# Designing a minibinder against a Carnobacterium DUF3006 protein

This site asks a binder to handle mixed chemistry. One part is a helix and tail crowded with lysine and arginine, with nonpolar side chains among the charges. The other is a set of strands and loops bearing acidic residues. The target is a DUF3006 domain-containing protein from Carnobacterium, and the binder is a helical protein of 74 residues. Every structure and outcome here is computed, and none is measured.

Target sequence: MKMVLEEIEGDLARFIPDEGASFHVKKSLLPEKYQIGEVYEVTISEGQVSMIEPLKEETQERLAKMRQKRKKLLNKRKK

Starting binder: SEKTLEKIESNLTESQYDYFYDLLEKILDEGVDDEKDVKKVIKRYFEENPKYKSNERKAFRLAGEIAEFAKEMQ

Predicted structure:
Amino acid sequence: MKMVLEEIEGDLARFIPDEGASFHVKKSLLPEKYQIGEVYEVTISEGQVSMIEPLKEETQERLAKMRQKRKKLLNKRKK
Amino acid sequence: SEKTLEKIESNLTESQYDYFYDLLEKILDEGVDDEKDVKKVIKRYFEENPKYKSNERKAFRLAGEIAEFAKEMQ
């Protein structure tokens, strides 16, 4: 499942999926060089998180879309 | 203005920018610009987007800044 790393609180990482509710995993399951705001592929096997892998290309695509949203938002101003 | 948007952004993590921009766009599209009406839109937005519900309180605390932004953009 594709999910965004939203927040780290203590030993827990909170992820927000594209669909469904947010959930927490142990921080120790994160890749060594995790970054808040990045998109991850999260694999769940037998009710347990088995893999969390960064999706670098998807992250860059979403950041580009977010920058366009910001530009569009600011361009709504009328002179 | 961009300065008012930057004030809002200073209260957010980068992971929150995406859906906050959607919230701000909704407020501008509805044409509201006072704090009371902004809070109504905020409440409705998080009802429609329950996965972000944990950040609703932060949005309410920023309602004044959001209203200021909306006034500048009208």

Initially, the binder's first and second helices lie against target M66, K69, R70, L73 and L74, while the start of its second helix reaches target E6. Each candidate is built from the best design so far, called the baseline, and compared with it.

## Q16F+Y52L

Binding is evaluated for Q16F+Y52L, which is predicted to hurt it. Binder Q16 only grazes target E6, whereas F16 packs against target V4 and I16. Meanwhile, shrinking binder Y52 to leucine removes its contact with target I16. The binder shifts, and its S15 and Y19 lose hydrogen bonds to the side chain of target E6. The new packing apparently does not cover these losses, though neither mutation can be blamed individually.

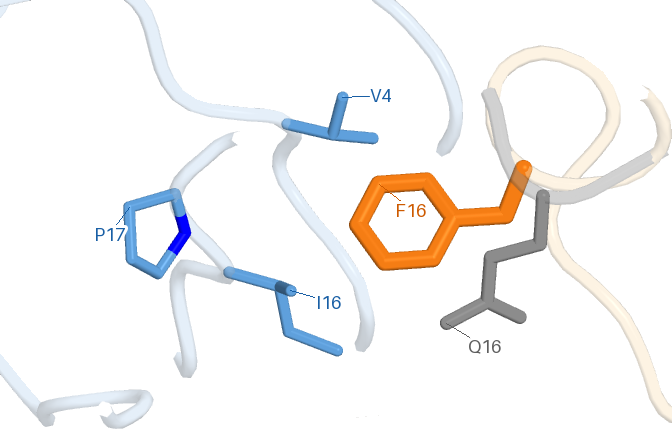
Q16F near target V4, I16 and P17, with the old binder laid onto the new pose; close-ups show old side chains in gray, new ones in orange and target residues in blue. Only one of the repeated predictions is pictured each time, with dashes for its possible hydrogen bonds; the text goes by what most predictions agree on, which may be fewer bonds.

## L5I+F69M

Should L5I+F69M be adopted, the target is expected to be held far more weakly. In the baseline, binder L5 rests on target R70 and L74, and binder F69 on target L73. The candidate has no reliable pose. Both replacements remain nonpolar, so shape may matter here: isoleucine branches closer to the backbone, and methionine lacks a flat ring.

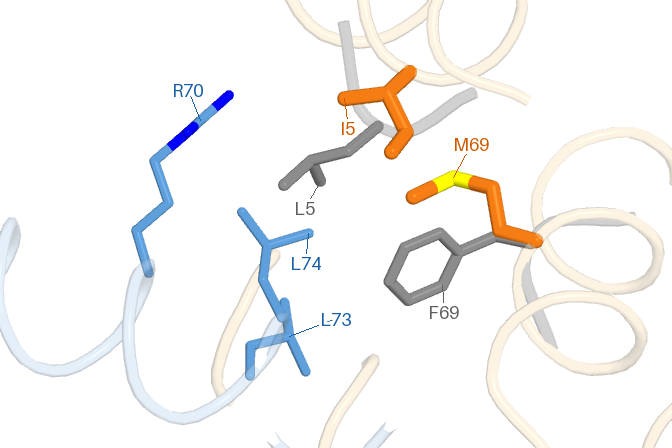
L5I+F69M laid onto the earlier design's pose, beside target R70, L73 and L74.

## M73E

In the model, M73E renders the binder about as sticky toward the target as before. Binder M73 packs against target L74, while E73 turns to target R77, packing against it and forming a salt bridge. Binder F69 also loses touch with target L73. The gains and losses seem to cancel, and the baseline stays.

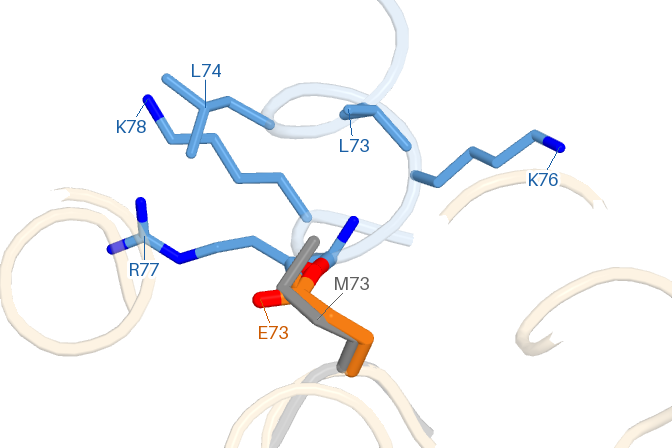
M73E with target L73, L74, K76, R77 and K78.

## E2Y+E6Q

Upon E2Y+E6Q, the complex is predicted to form less readily. Binder E2 makes a salt bridge with target R70 and packs against target L74, while binder E6 only brushes that arginine. No dependable pose emerges. Removing negative charge near R70 is a plausible cause, but so is the bulk of tyrosine.

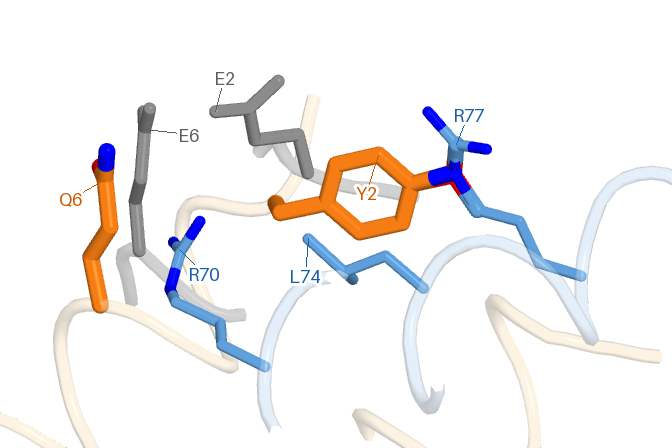
E2Y+E6Q with target R70, L74 and R77.

## E9R

Put simply, E9R is predicted to make this binder stick less tightly. Binder E9 forms a salt bridge with target R70, but R9 finds no lasting partner. The bridge from binder E2 to R70 also disappears, as do hydrogen bonds to target E6. Placing a positive charge beside the target's arginine probably unsettles the surrounding interface.

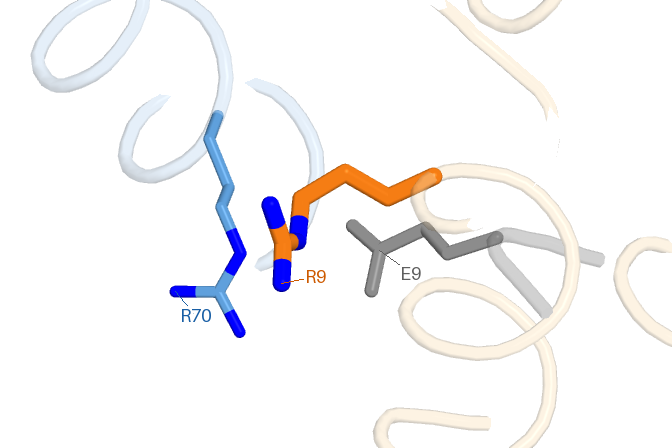
E9R beside target R70.

## E25M+M73Q

The modelled interaction of the E25M+M73Q candidate gains strength over the baseline. Binder E25 forms salt bridges with target K72 and K76; M25 instead packs against target K69, K72, L73 and K76. Lysine's charge sits at the end of a hydrocarbon chain, so a cluster of lysines can offer a nonpolar surface.

Binder Q73 trades methionine's packing on target L74 for hydrogen bonds to the backbone of target L73, L74 and K76, plus a backbone-to-backbone bond with target K78. Its amide may be satisfying exposed backbone groups where the target helix ends. Either mutation could supply the gain, and both enter the baseline.

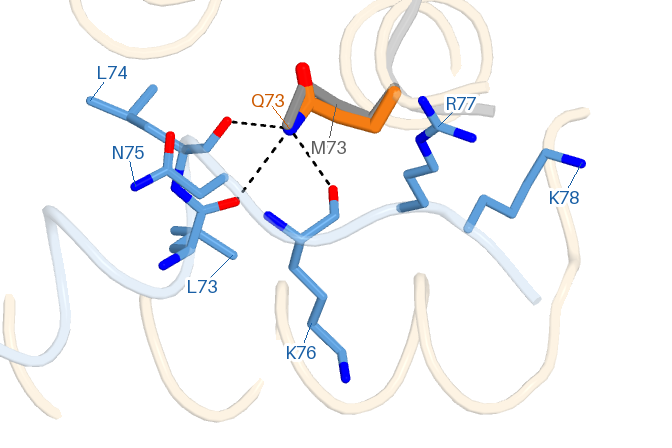
M73Q with target L73, L74, N75, K76, R77 and K78.

## L28R

Binding is evaluated for L28R, and the prediction is that it suffers. Binder L28 packs against target K76 and K78 and makes a backbone hydrogen bond with target K79. Arginine instead bonds to the backbone of target K72 and N75, bringing its charge close to target R77. Repulsion and lost packing likely outweigh the new bonds.

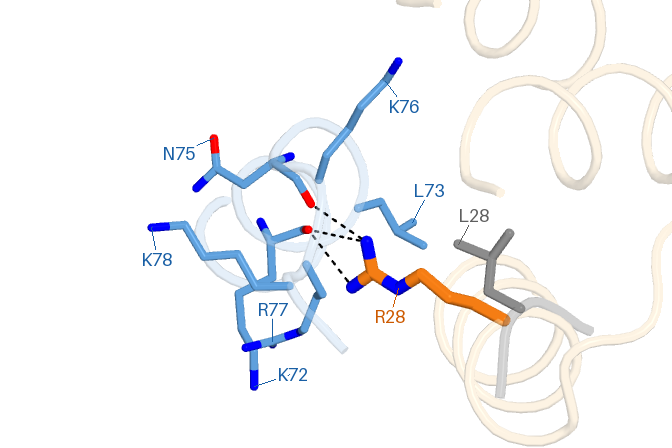
L28R with target K72, L73, N75, K76, R77 and K78.

## E14P

Should E14P be adopted, the target is expected to be held about equally tightly. Binder E14 hardly reaches target I36 and G37, whereas proline packs against both and against target E6. Binder T13 gains contacts with that glutamate as binder S15 and Q16 lose some. This looks like an even exchange, and the mutation is not kept.

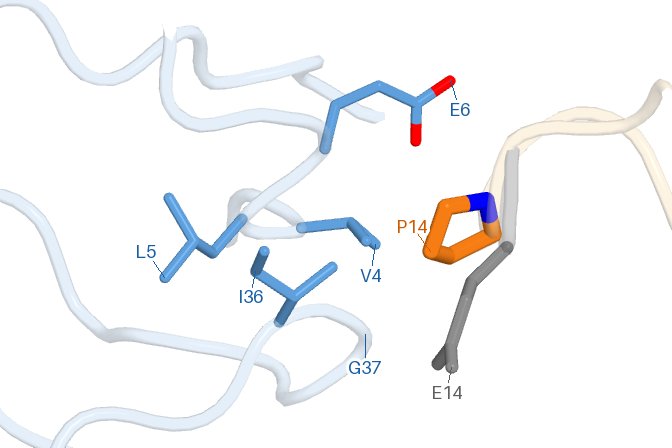
E14P near target V4, L5, E6, I36 and G37, with the old binder laid onto the new pose.

## L5M+A70E

In the model, L5M+A70E renders the binder far less sticky. Binder L5 by now packs against target R70, L73 and L74, while binder A70 only skims target K78. The candidate cannot be placed with confidence. As with isoleucine, methionine may fit leucine's site poorly, but both substitutions come with a second mutation, so the cause remains open.

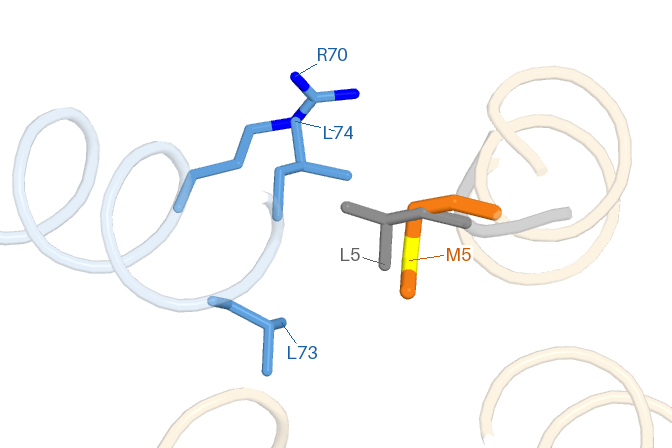
L5M laid onto the earlier design's pose, beside target R70, L73 and L74.

## E2D

Upon E2D, the complex is computed to form less readily. Binder D2 still packs against target L74, but its salt bridge goes to target R77 instead of R70. Farther away, binder D18 and D22 lose packing on target M66 and K69, respectively. The charge is unchanged, which suggests that glutamate's extra methylene matters for reaching R70.

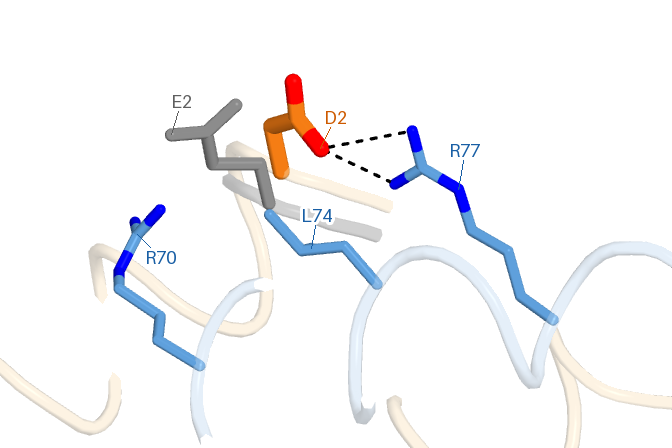
E2D with target R70, L74 and R77.

## D18K

Put simply, D18K is expected to make this binder stick far less tightly. Binder D18 packs against target M66 and forms a salt bridge with target K69. Lysine abandons both, pairing with the target's own D18 and approaching the like-charged target R62. The whole pose shifts. The new salt bridge seems a poor substitute for one that helps position the binder on the target helix.

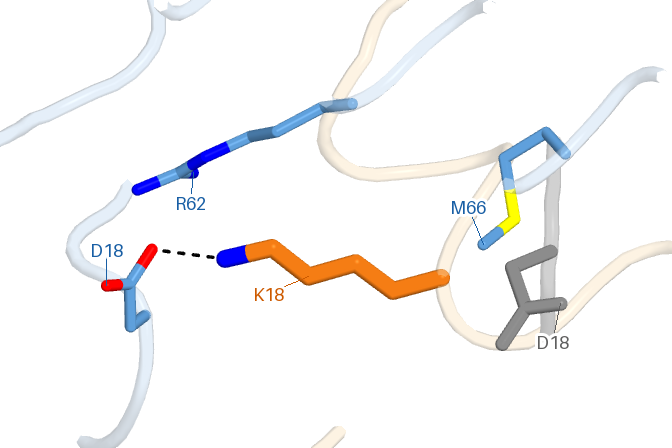
D18K near target D18, R62 and M66, with the old binder laid onto the new pose.

## E9W+Y19K

The predicted interaction of the E9W+Y19K candidate loses much of its strength against the baseline. The mutations remove binder E9's salt bridge to target R70 and the binder tyrosine that packs against and hydrogen-bonds to target E6. No trustworthy pose results. Disturbing both regions together may be too much, although their shares cannot be separated.

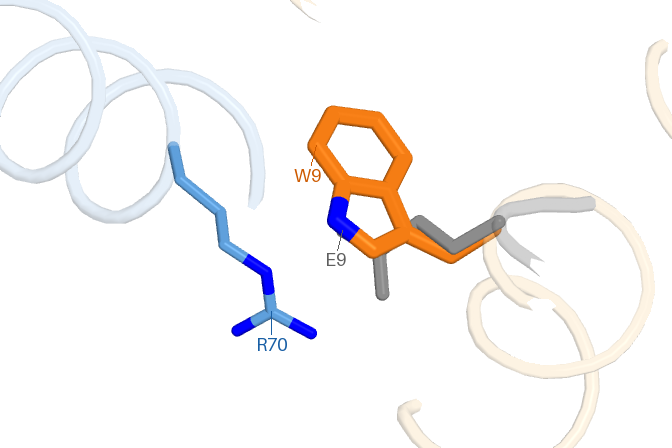
E9W laid onto the earlier design's pose, beside target R70.

## S15G

Binding is evaluated for S15G, which is predicted to help it greatly. Binder S15 packs against target E6 and hydrogen-bonds to its side chain and backbone. Glycine only lightly touches target V4, L5, E6, I36 and G37. However, binder T13 now bonds to the backbone of target E6 and packs against target E7, while binder Q16 trades its hydrogen bond to E6 for packing.

Removing the side chain may let this stretch settle better against the target strand. A residue can make good-looking contacts and still obstruct its neighbors. S15G joins the baseline.

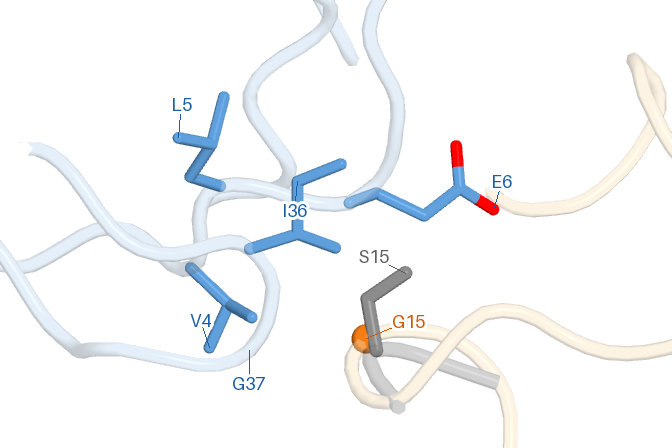
S15G with target V4, L5, E6, I36 and G37.

## Y17L

Should Y17L be adopted, the predicted hold on the target stays about the same. Both tyrosine and leucine at binder position 17 pack against target M66. A nonpolar surface appears sufficient here, without a ring or hydroxyl. The baseline retains Y17.

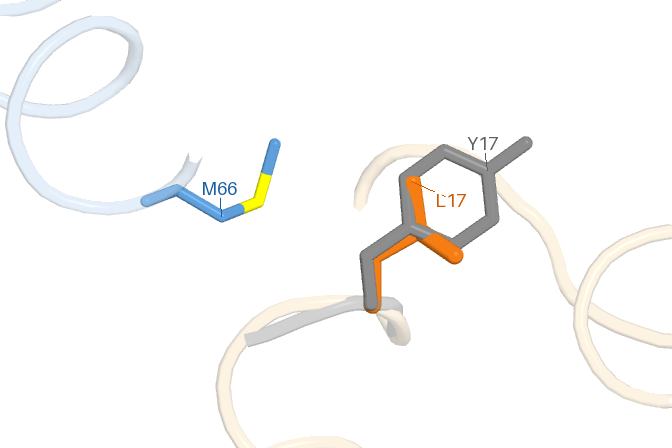
Y17L beside target M66.

## E9K

In the model, E9K renders the binder far less sticky. Lysine replaces the binder glutamate that pairs with target R70, and no convincing pose remains. Like E9R, this points to repulsion from R70, though the contacts do not explain why the penalty is so large.

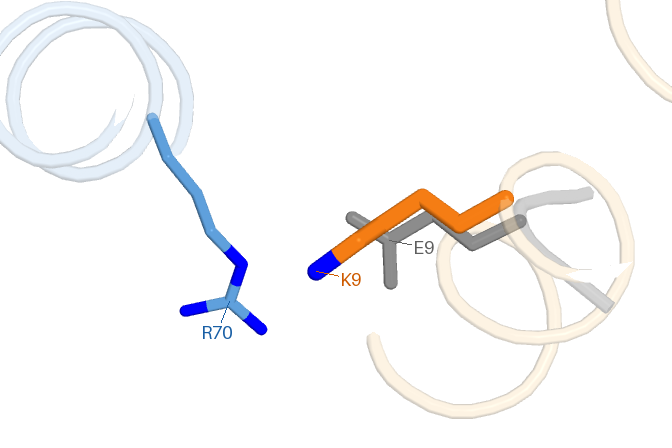
E9K beside target R70.

## E9Q

Upon E9Q, the complex is expected to form about as readily. Binder Q9 replaces the salt bridge to target R70 with a hydrogen bond, and binder E6 takes up a salt bridge with that arginine. Position 9 therefore seems able to spare its negative charge when a neighbor compensates, while tolerating positive charge poorly. E9 stays in the baseline.

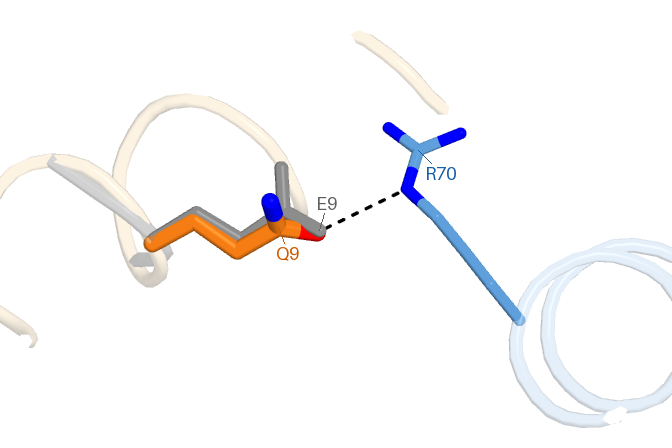
E9Q beside target R70.

## The resulting design

The best design carries S15G+E25M+M73Q. It is predicted to bind far better than the starting binder, with a confidently modelled interface.

Final binder: SEKTLEKIESNLTEGQYDYFYDLLMKILDEGVDDEKDVKKVIKRYFEENPKYKSNERKAFRLAGEIAEFAKEQQ

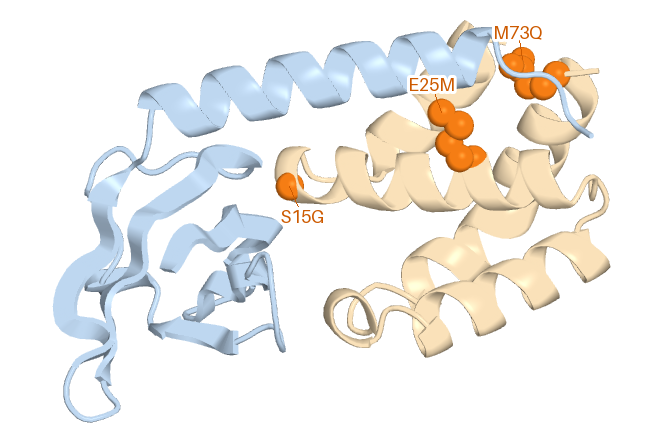
The whole final complex, with the target in pale blue, the binder in pale orange and side chains that differ from the start as orange spheres.

## What this target wants from a binder

The predictions favor nonpolar packing along the target helix, flanked by acidic partners. Binder L5, Y21, L24, M25 and F69 gather around target L73, and either tyrosine or leucine at binder position 17 covers target M66. Target R70 suits glutamate at binder position 2 and glutamate or glutamine at position 9. Binder D18 and D22 pair with target K69.

Toward the target's tail, the models favor binder L28 against the lysine side chains and, as a pair, M25 with the backbone-bonding Q73. At the target strand, they favor glycine at binder position 15, with binder T13, Q16 and Y19 engaging target E6 and E7.

The predictions argue against positive charge at binder positions 9, 18 and 28, and against shortening E2. Changes to binder L5, Y19, Y52 and F69 also call for caution, although each fares poorly only in combination with another mutation.